Single mutations in a nanobody designed against Cytophaga MoaD

The target was the molybdopterin synthase subunit MoaD from Cytophaga.

Target sequence: MKVHVFAALKDVMPAALELNATDIRTIRELKETLLLTYPDAVTLLNACRFSSEKEILPLEKEITDYENIFVIPPSSGG

Starting nanobody (VHH), numbered sequentially along the chain: QVQLQESGGGLVQAGGSLRLSCAASGRTESINHVGWFRKAPGKEREFVAAILWSKGLIYYADSVKGRFAFSRDNAKNTVYLQMNSLKPEDTAVYYCVATDRKGPIPTKEEEYDYWGQGTQVTVSS

Here is the predicted structure of the unmutated complex.
């Protein structure tokens, strides 16, 4: 599974990451892992939405269903 | 003390594939990051890829993204680098590296405390 980040997040963490043979099961667990790994990104990550190609994903959504997860910060006004 | 042993290098034609292995031994319980660097003739060492061991979060250098796949086998204390669509520019000695540092996945060679002896990968045209 691939994790893609956009906009200002690319200034404080890598633009793309991958998960392989992971015990991360949900969007919440993915978010928590990113927060712990990239402390300079914490403020932005807490404001981000997580999305598939088709829809916004709630924190309880299981990630095993997706090949790609997109981490989308709020618009430039926010 | 951690010891790293690479294997799987060799000669391959452009477009081919190789799988590198790195077996870790010794006091491996404190390792947080494992990765690969490479050294081509006349060039500085270059970051290839690294994994956050506990979570399987992987970062690739742009030059290998989409062609190389990093994986781990926790039961064997072993990581693998599957190298596909190889180019002559991938010719290098590949080093397995590790550190007990926490935080962001390290991409600089000075951030890694343990280094293997290296395995030669040669990609011919």
């Amino acid at each position: 599974m691939k994790v893609h980040v956009f906009a200002a997040l690319k200034d404080v963490m890598p633009a793309a990451l991958e998960l392989n043979a992971t015990d991360i099961r949900t969007i919440r667990e993915l978010k928590e892992t990113l927060l712990l790994t990239y402390p300079d990104a914490v403020t932005l990550l807490n404001a981000c939405r997580f999305s598939s190609e088709k829809e916004i994903l709630p924190l309880e959504k299981e990630i095993t269903d997706y090949e790609n997860i997109f981490v989308i910060p709020p618009s430039s006004g926010g | 003390q951690v010891q790293l042993q690479e294997s799987g290098g060799g000669l391959v034609q452009a477009g081919g594939s190789l799988r590198l292995s790195c077996a870790a031994s010794g006091r491996t319980e404190s390792i947080n990051h494992v990765g690969w660097f490479r050294k081509a003739p006349g060039k500085e060492r270059e970051f290839v890829a690294a994994i956050l061991w506990s979570k399987g979060l992987i970062y690739y250098a742009d030059s290998v993204k989409g062609r190389f796949a990093f994986s781990r086998d926790n039961a064997k204390n072993t990581v693998y680098l599957q190298m596909n669509s190889l180019k002559p520019e991938d010719t290098a000695v590949y080093y397995c590296v590790a550190t007990d540092r926490k935080g962001p996945i390290p991409t600089k060679e000075e951030e890694y405390d343990y280094w293997g002896q290296g395995t030669q990968v040669t990609v011919s045209s």

All structures and binding effects described here were predicted by computation, and none was measured.

The first round tested I58T in the binder's CDR2. I58 lay against E18, in a strand of the target, and the two residues were hydrogen-bonded backbone to backbone. The mutant came out far behind the starting design in the prediction, so the start remained the baseline. No reliable placement on the target emerged. Threonine keeps isoleucine's branched shape but has less nonpolar surface, which may have mattered in this sequence, although there were no contacts to confirm it.

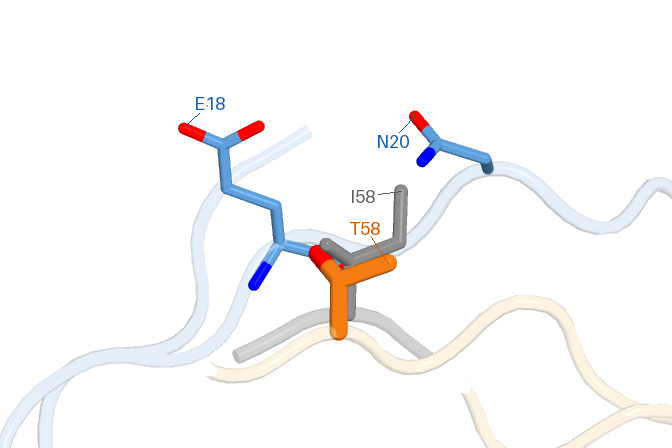
I58T is shown with target E18 and N20, with the old side chain in gray, the new one in orange and target residues in blue. These views use one predicted model apiece and draw its polar contacts as dashes; a bond that most other predictions lack is treated as absent in the text.

Round two made G103Q in CDR3, where the glycine grazed T37 on a target helix. This variant underperformed badly in silico and had no well-defined binding mode. Glycine fits tight spaces and allows backbone angles that other residues resist, so glutamine may have crowded the helix or reshaped the loop.

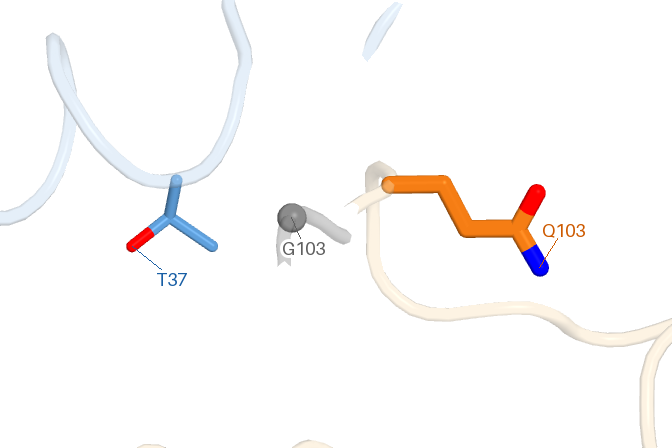
G103Q is shown beside target T37.

Round three introduced Y112F at a CDR3 position with no lasting contact with the target. The mutant was expected to be a stronger binder and became the baseline. F112 made no lasting contact either, so the interface did not explain the gain. Removing the hydroxyl while keeping the aromatic ring may have changed how CDR3 settled against the rest of the nanobody.

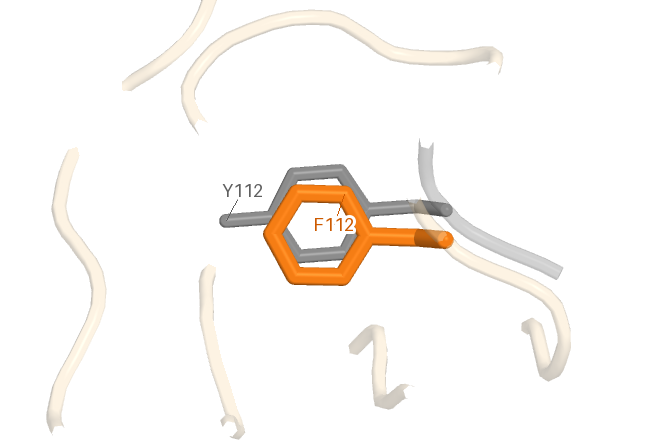
Y112F is shown with no target residue close enough to draw.

In round four, K102P replaced another CDR3 residue that had no steady partner on the target. It fell far behind the new baseline in the prediction, and its position on MoaD was uncertain. Proline restricts the backbone and removes an amide hydrogen, so it plausibly distorted the stretch of loop that carried binder G103 and P104 to the target.

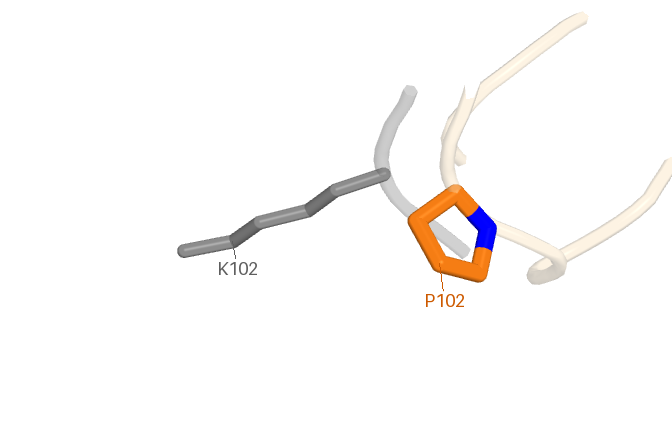
K102P appears alone, with no target residue within drawing range.

Round five tried I58Y, exchanging the CDR2 isoleucine that rested on target E18 for an aromatic residue. A much weaker binder was expected, and no dependable complex was obtained. A large ring may have been hard to accommodate where the binder and target backbones ran close together.

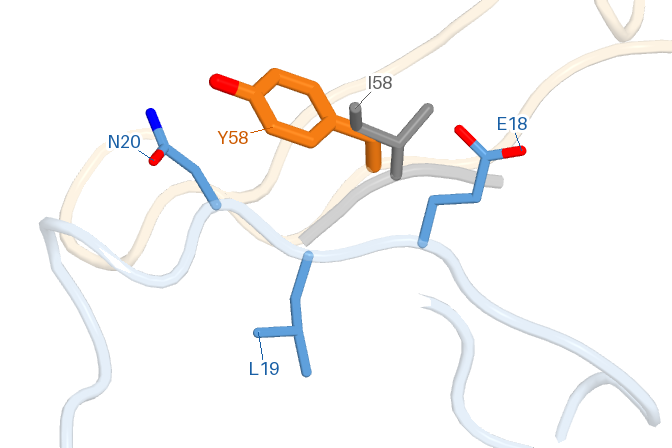
I58Y is shown with target E18, L19 and N20.

Round six reversed a charge in CDR3 with E110K. The glutamate had made no persistent contact with the target. The variant came out about level with the baseline in the prediction and was not kept. The lysine also found no steady partner, suggesting that charge at this position mattered little to recognition.

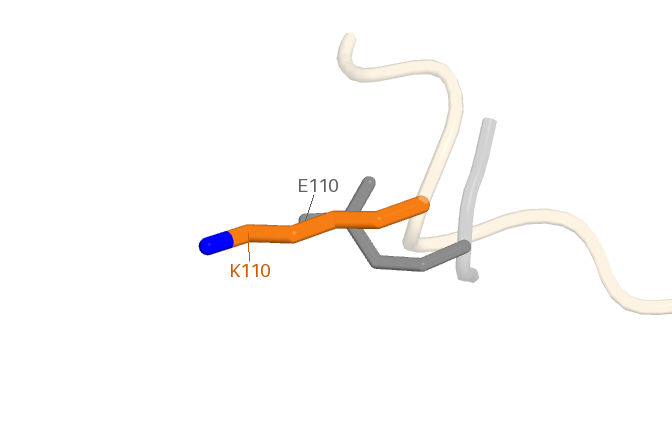
E110K is shown with no target residue near enough to include.

Round seven returned to G103Q, now alongside Y112F, with the binder's glycine still lightly touching target T37. The mutant again underperformed by a wide margin in silico and could not be placed reliably. The apparent need for a small or flexible residue here had survived the change elsewhere in CDR3.

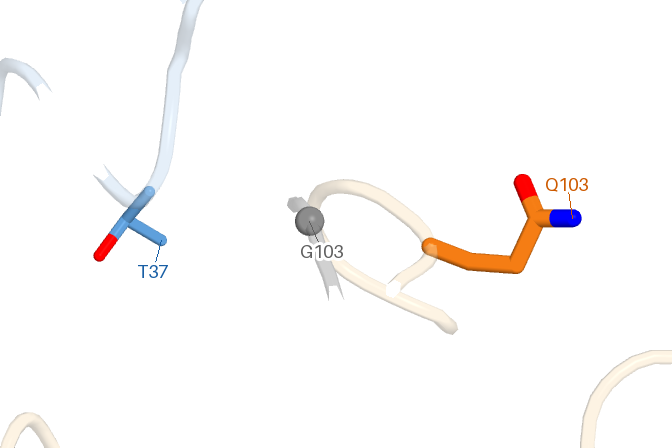
G103Q is overlaid on the earlier design's pose, with target T37.

The eighth round made L57N in CDR2. The leucine nestled against target L17 and L19 in the strand and L34 in a helix. The prediction put the mutant far behind, with no trustworthy arrangement of the two proteins. Asparagine is close to leucine in size, but its amide would probably have lost contact with water without finding hydrogen-bond partners among those nonpolar side chains.

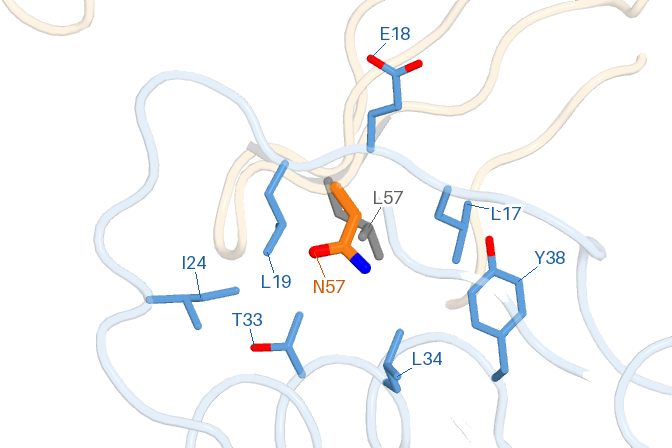
L57N is laid onto the earlier design's pose among target L17, E18, L19, I24, T33, L34 and Y38.

Round nine tested P104T at the CDR3 proline that sat against target Y38 and P39. The variant was expected to be a far weaker binder, and its contacts could not be established. Proline both stiffens a loop and offers a ring that fits well against aromatic side chains. Threonine may have given up both advantages.

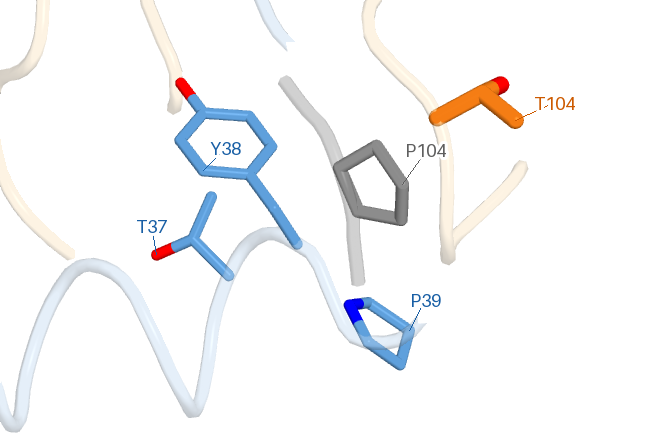
P104T is shown with target T37, Y38 and P39.

In round ten, G56K added a long, charged side chain to the CDR2 glycine whose backbone was hydrogen-bonded to that of target N20. It heavily underperformed the baseline in silico, leaving no clear binding mode. Lysine has the backbone groups needed for that bond, so the likelier problem was a lack of room or a turn geometry that required glycine.

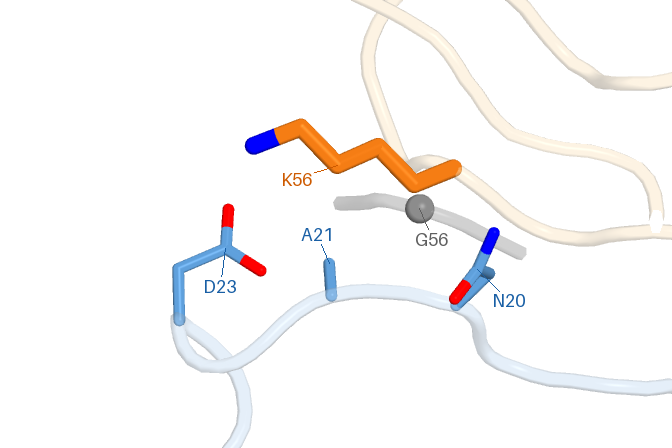
G56K is shown near target N20, A21 and D23.

Round eleven brought I58D to the binder position that paired with the backbone of target E18 and leaned on that residue. This design came out far behind in the prediction and had no credible docked structure. Aspartate may have been repelled by the target glutamate, and it is also poorly suited to an extended, strand-like backbone.

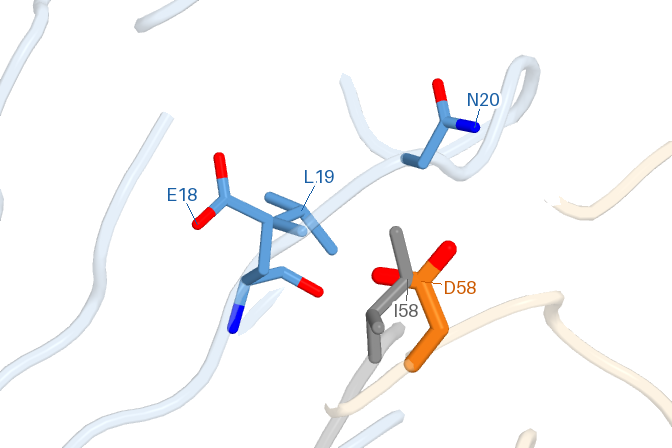
I58D is shown alongside target E18, L19 and N20.

Round twelve examined L57D, replacing the binder leucine that touched target L17, L19 and L34. The expectation was for a much weaker binder, with its orientation unresolved. Burying a charge among leucines is costly. Together with L57N, the result suggested that this patch of MoaD needed a nonpolar partner and that similar size was not enough.

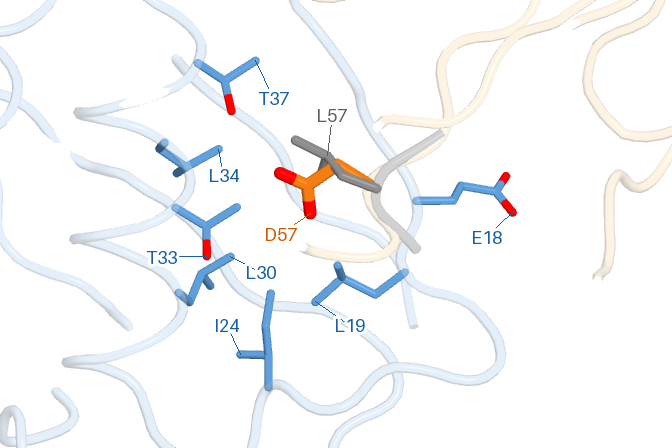
L57D is superimposed on the earlier design's pose, with target E18, L19, I24, L30, T33, L34 and T37.

Round thirteen made L52I in CDR2, where the leucine only brushed target T33 and T37. In silico the mutant underperformed severely, and no convincing complex formed. Such light contacts did not account for so large a loss. Moving the side-chain branch next to the backbone may have disturbed the packing that supported CDR2.

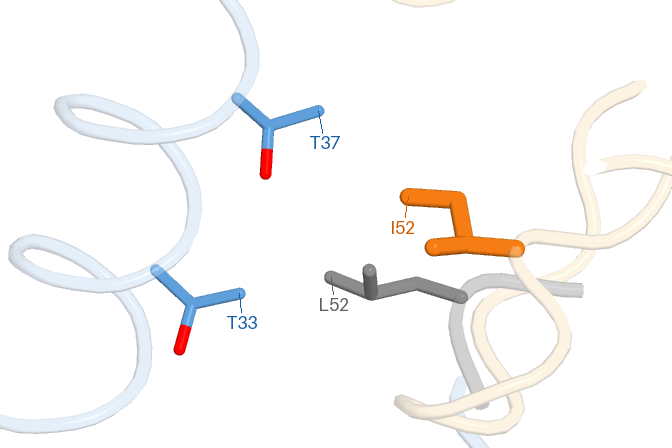
L52I is shown with target T33 and T37.

Round fourteen repeated I58T, this time on the baseline carrying Y112F. The isoleucine still lay against target E18 and shared a backbone hydrogen bond with it. The mutant came out ahead in the prediction, and I58T/Y112F became the baseline. T58 preserved the backbone bond to E18 and added a hydrogen bond to target N20. Nearby, binder Y60 also gained a hydrogen bond to N20, while the backbone of binder F70 lost its bond to that residue. Binder L57 came to rest on target T37, and binder R72 on target A21.

Threonine plausibly suited the site because it combined a compact, strand-favoring shape with a hydroxyl for N20, a combination that neither tyrosine nor aspartate offered. That could not have been the whole explanation, since the same mutation had fallen far behind in the first round. The two mutants differed only by Y112F, and the contacts did not reveal how that residue altered the outcome. The predicted benefit of threonine was therefore specific to the sequence around it.

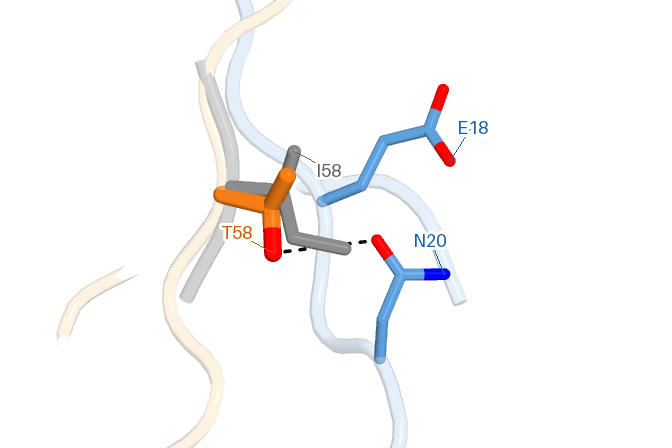
I58T is shown next to target E18 and N20.

Round fifteen tested P104V in CDR3, where the proline now rested on target Y38. The variant trailed the baseline by a long way in the prediction and lacked a dependable placement. Nonpolar valine had fared as poorly as polar threonine, which pointed to proline's ring or its backbone constraint as the useful feature, beyond hydrophobicity alone.

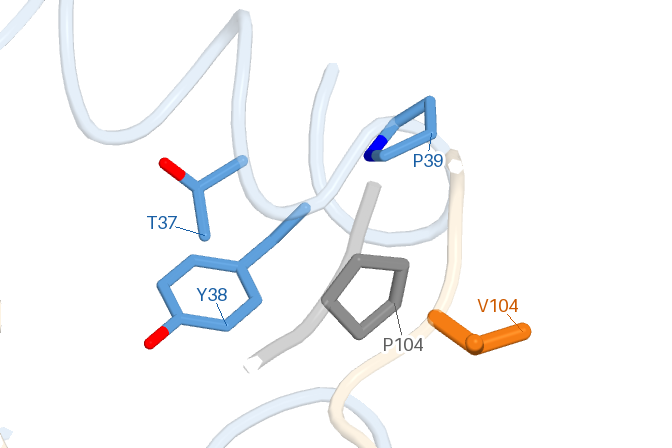
P104V is shown beside target T37, Y38 and P39.

Round sixteen introduced H33Y in the binder's CDR1, where the histidine had no sustained contact with MoaD. It outperformed the baseline in silico, and H33Y/I58T/Y112F was carried forward. The tyrosine just reached target T37. Its larger ring may have filled space at the edge of the interface or supported the neighboring loops, but so faint a contact did not establish the cause.

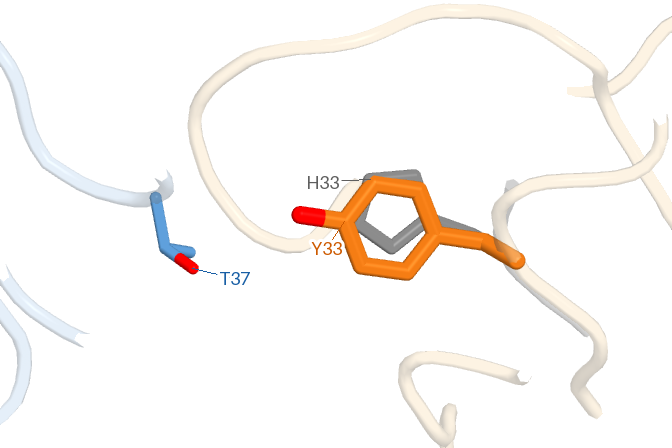
Binder mutation H33Y is shown with target T37.

In round seventeen, G103I placed a branched, nonpolar side chain on the CDR3 glycine that skimmed target T37. The mutant was expected to bind far more weakly, and no reliable interface could be described. Isoleucine was tolerated no better than glutamine, consistent with a limit on space or backbone shape that had little to do with polarity.

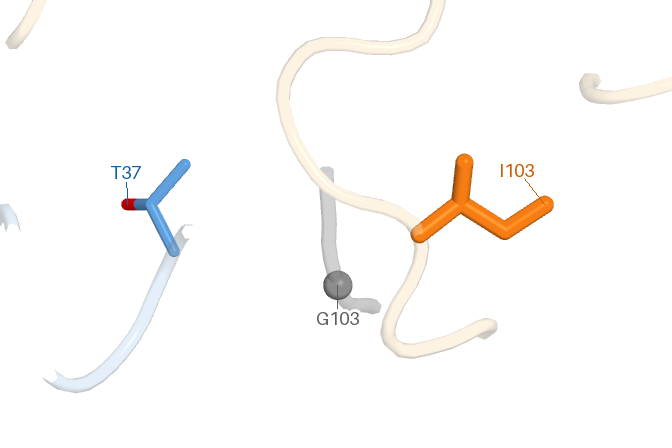
G103I is shown near target T37.

Round eighteen made G56F at the CDR2 glycine that paired with the main chain of target N20. It came out far behind in the prediction, with its binding geometry in doubt. An aromatic side chain had now given the same result as a charged one, supporting the inference that close approach to the target strand depended on glycine.

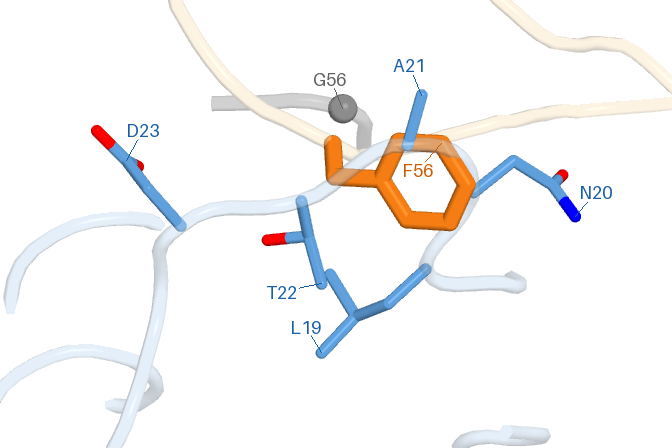
G56F is placed on the earlier design's pose, with target L19, N20, A21, T22 and D23.

Round nineteen tried G103R, again at the binder glycine in glancing contact with target T37. The variant greatly underperformed in silico and yielded no settled complex. Neutral polar, nonpolar and positively charged replacements had all behaved alike, most simply because the loop needed glycine's small size or conformational freedom.

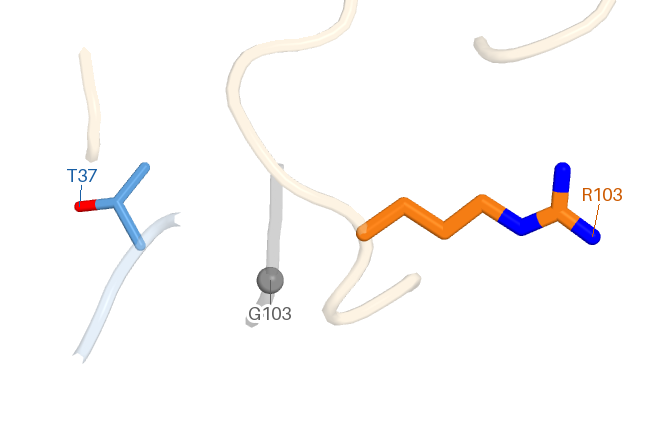
G103R is shown with target T37.

The best design overall was H33Y/I58T/Y112F. It came out far ahead of the starting nanobody in the prediction, and its interface was modelled with confidence.

Final sequence: QVQLQESGGGLVQAGGSLRLSCAASGRTESINYVGWFRKAPGKEREFVAAILWSKGLTYYADSVKGRFAFSRDNAKNTVYLQMNSLKPEDTAVYYCVATDRKGPIPTKEEEFDYWGQGTQVTVSS

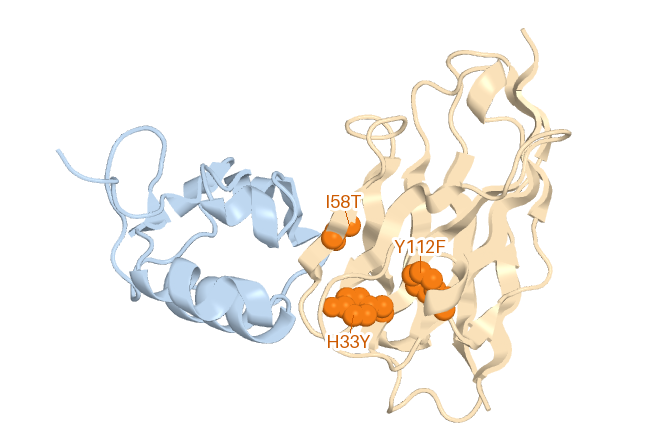
The whole final complex is shown with the target in pale blue, the binder in pale orange and the side chains changed by H33Y/I58T/Y112F as orange spheres.

For this target, the predictions favored a binder whose CDR2 ran along the MoaD strand, with the backbones of binder G56 and T58 hydrogen-bonded to target N20 and E18, respectively. Between them, binder L57 supplied a nonpolar anchor against target L17, L19, T33, L34 and T37. The preferred residues were glycine at position 56, leucine at 57 and a compact, beta-branched residue at 58. Threonine, with its hydrogen bond to N20, was favored over isoleucine there only once F112 was present.

Around this core, binder K55 made a backbone hydrogen bond to target T22 and lay against I24 and T33, while binder Y59 covered target P14 and L17. The binder's framework also took part: Y60 touched target E18 and hydrogen-bonded to N20, F70 rested on N20, and R72 met A21 and bonded to its backbone. These binder positions were never mutated, so their side-chain preferences remained untested. In CDR3, the predictions favored glycine at 103 beside target T37 and proline at 104 against target Y38. Tyrosine at binder position 33 and phenylalanine at 112 were also preferred, despite little or no direct contact.

The predictions disfavored added side chains at binder positions 56 and 103, polar or charged residues at 57, a bulky ring or an acid at 58, and loss of the proline at 104. They also went against proline at 102 and isoleucine at 52, which suggested that preserving the shape of the binding loops mattered along with preserving the residues that touched the target.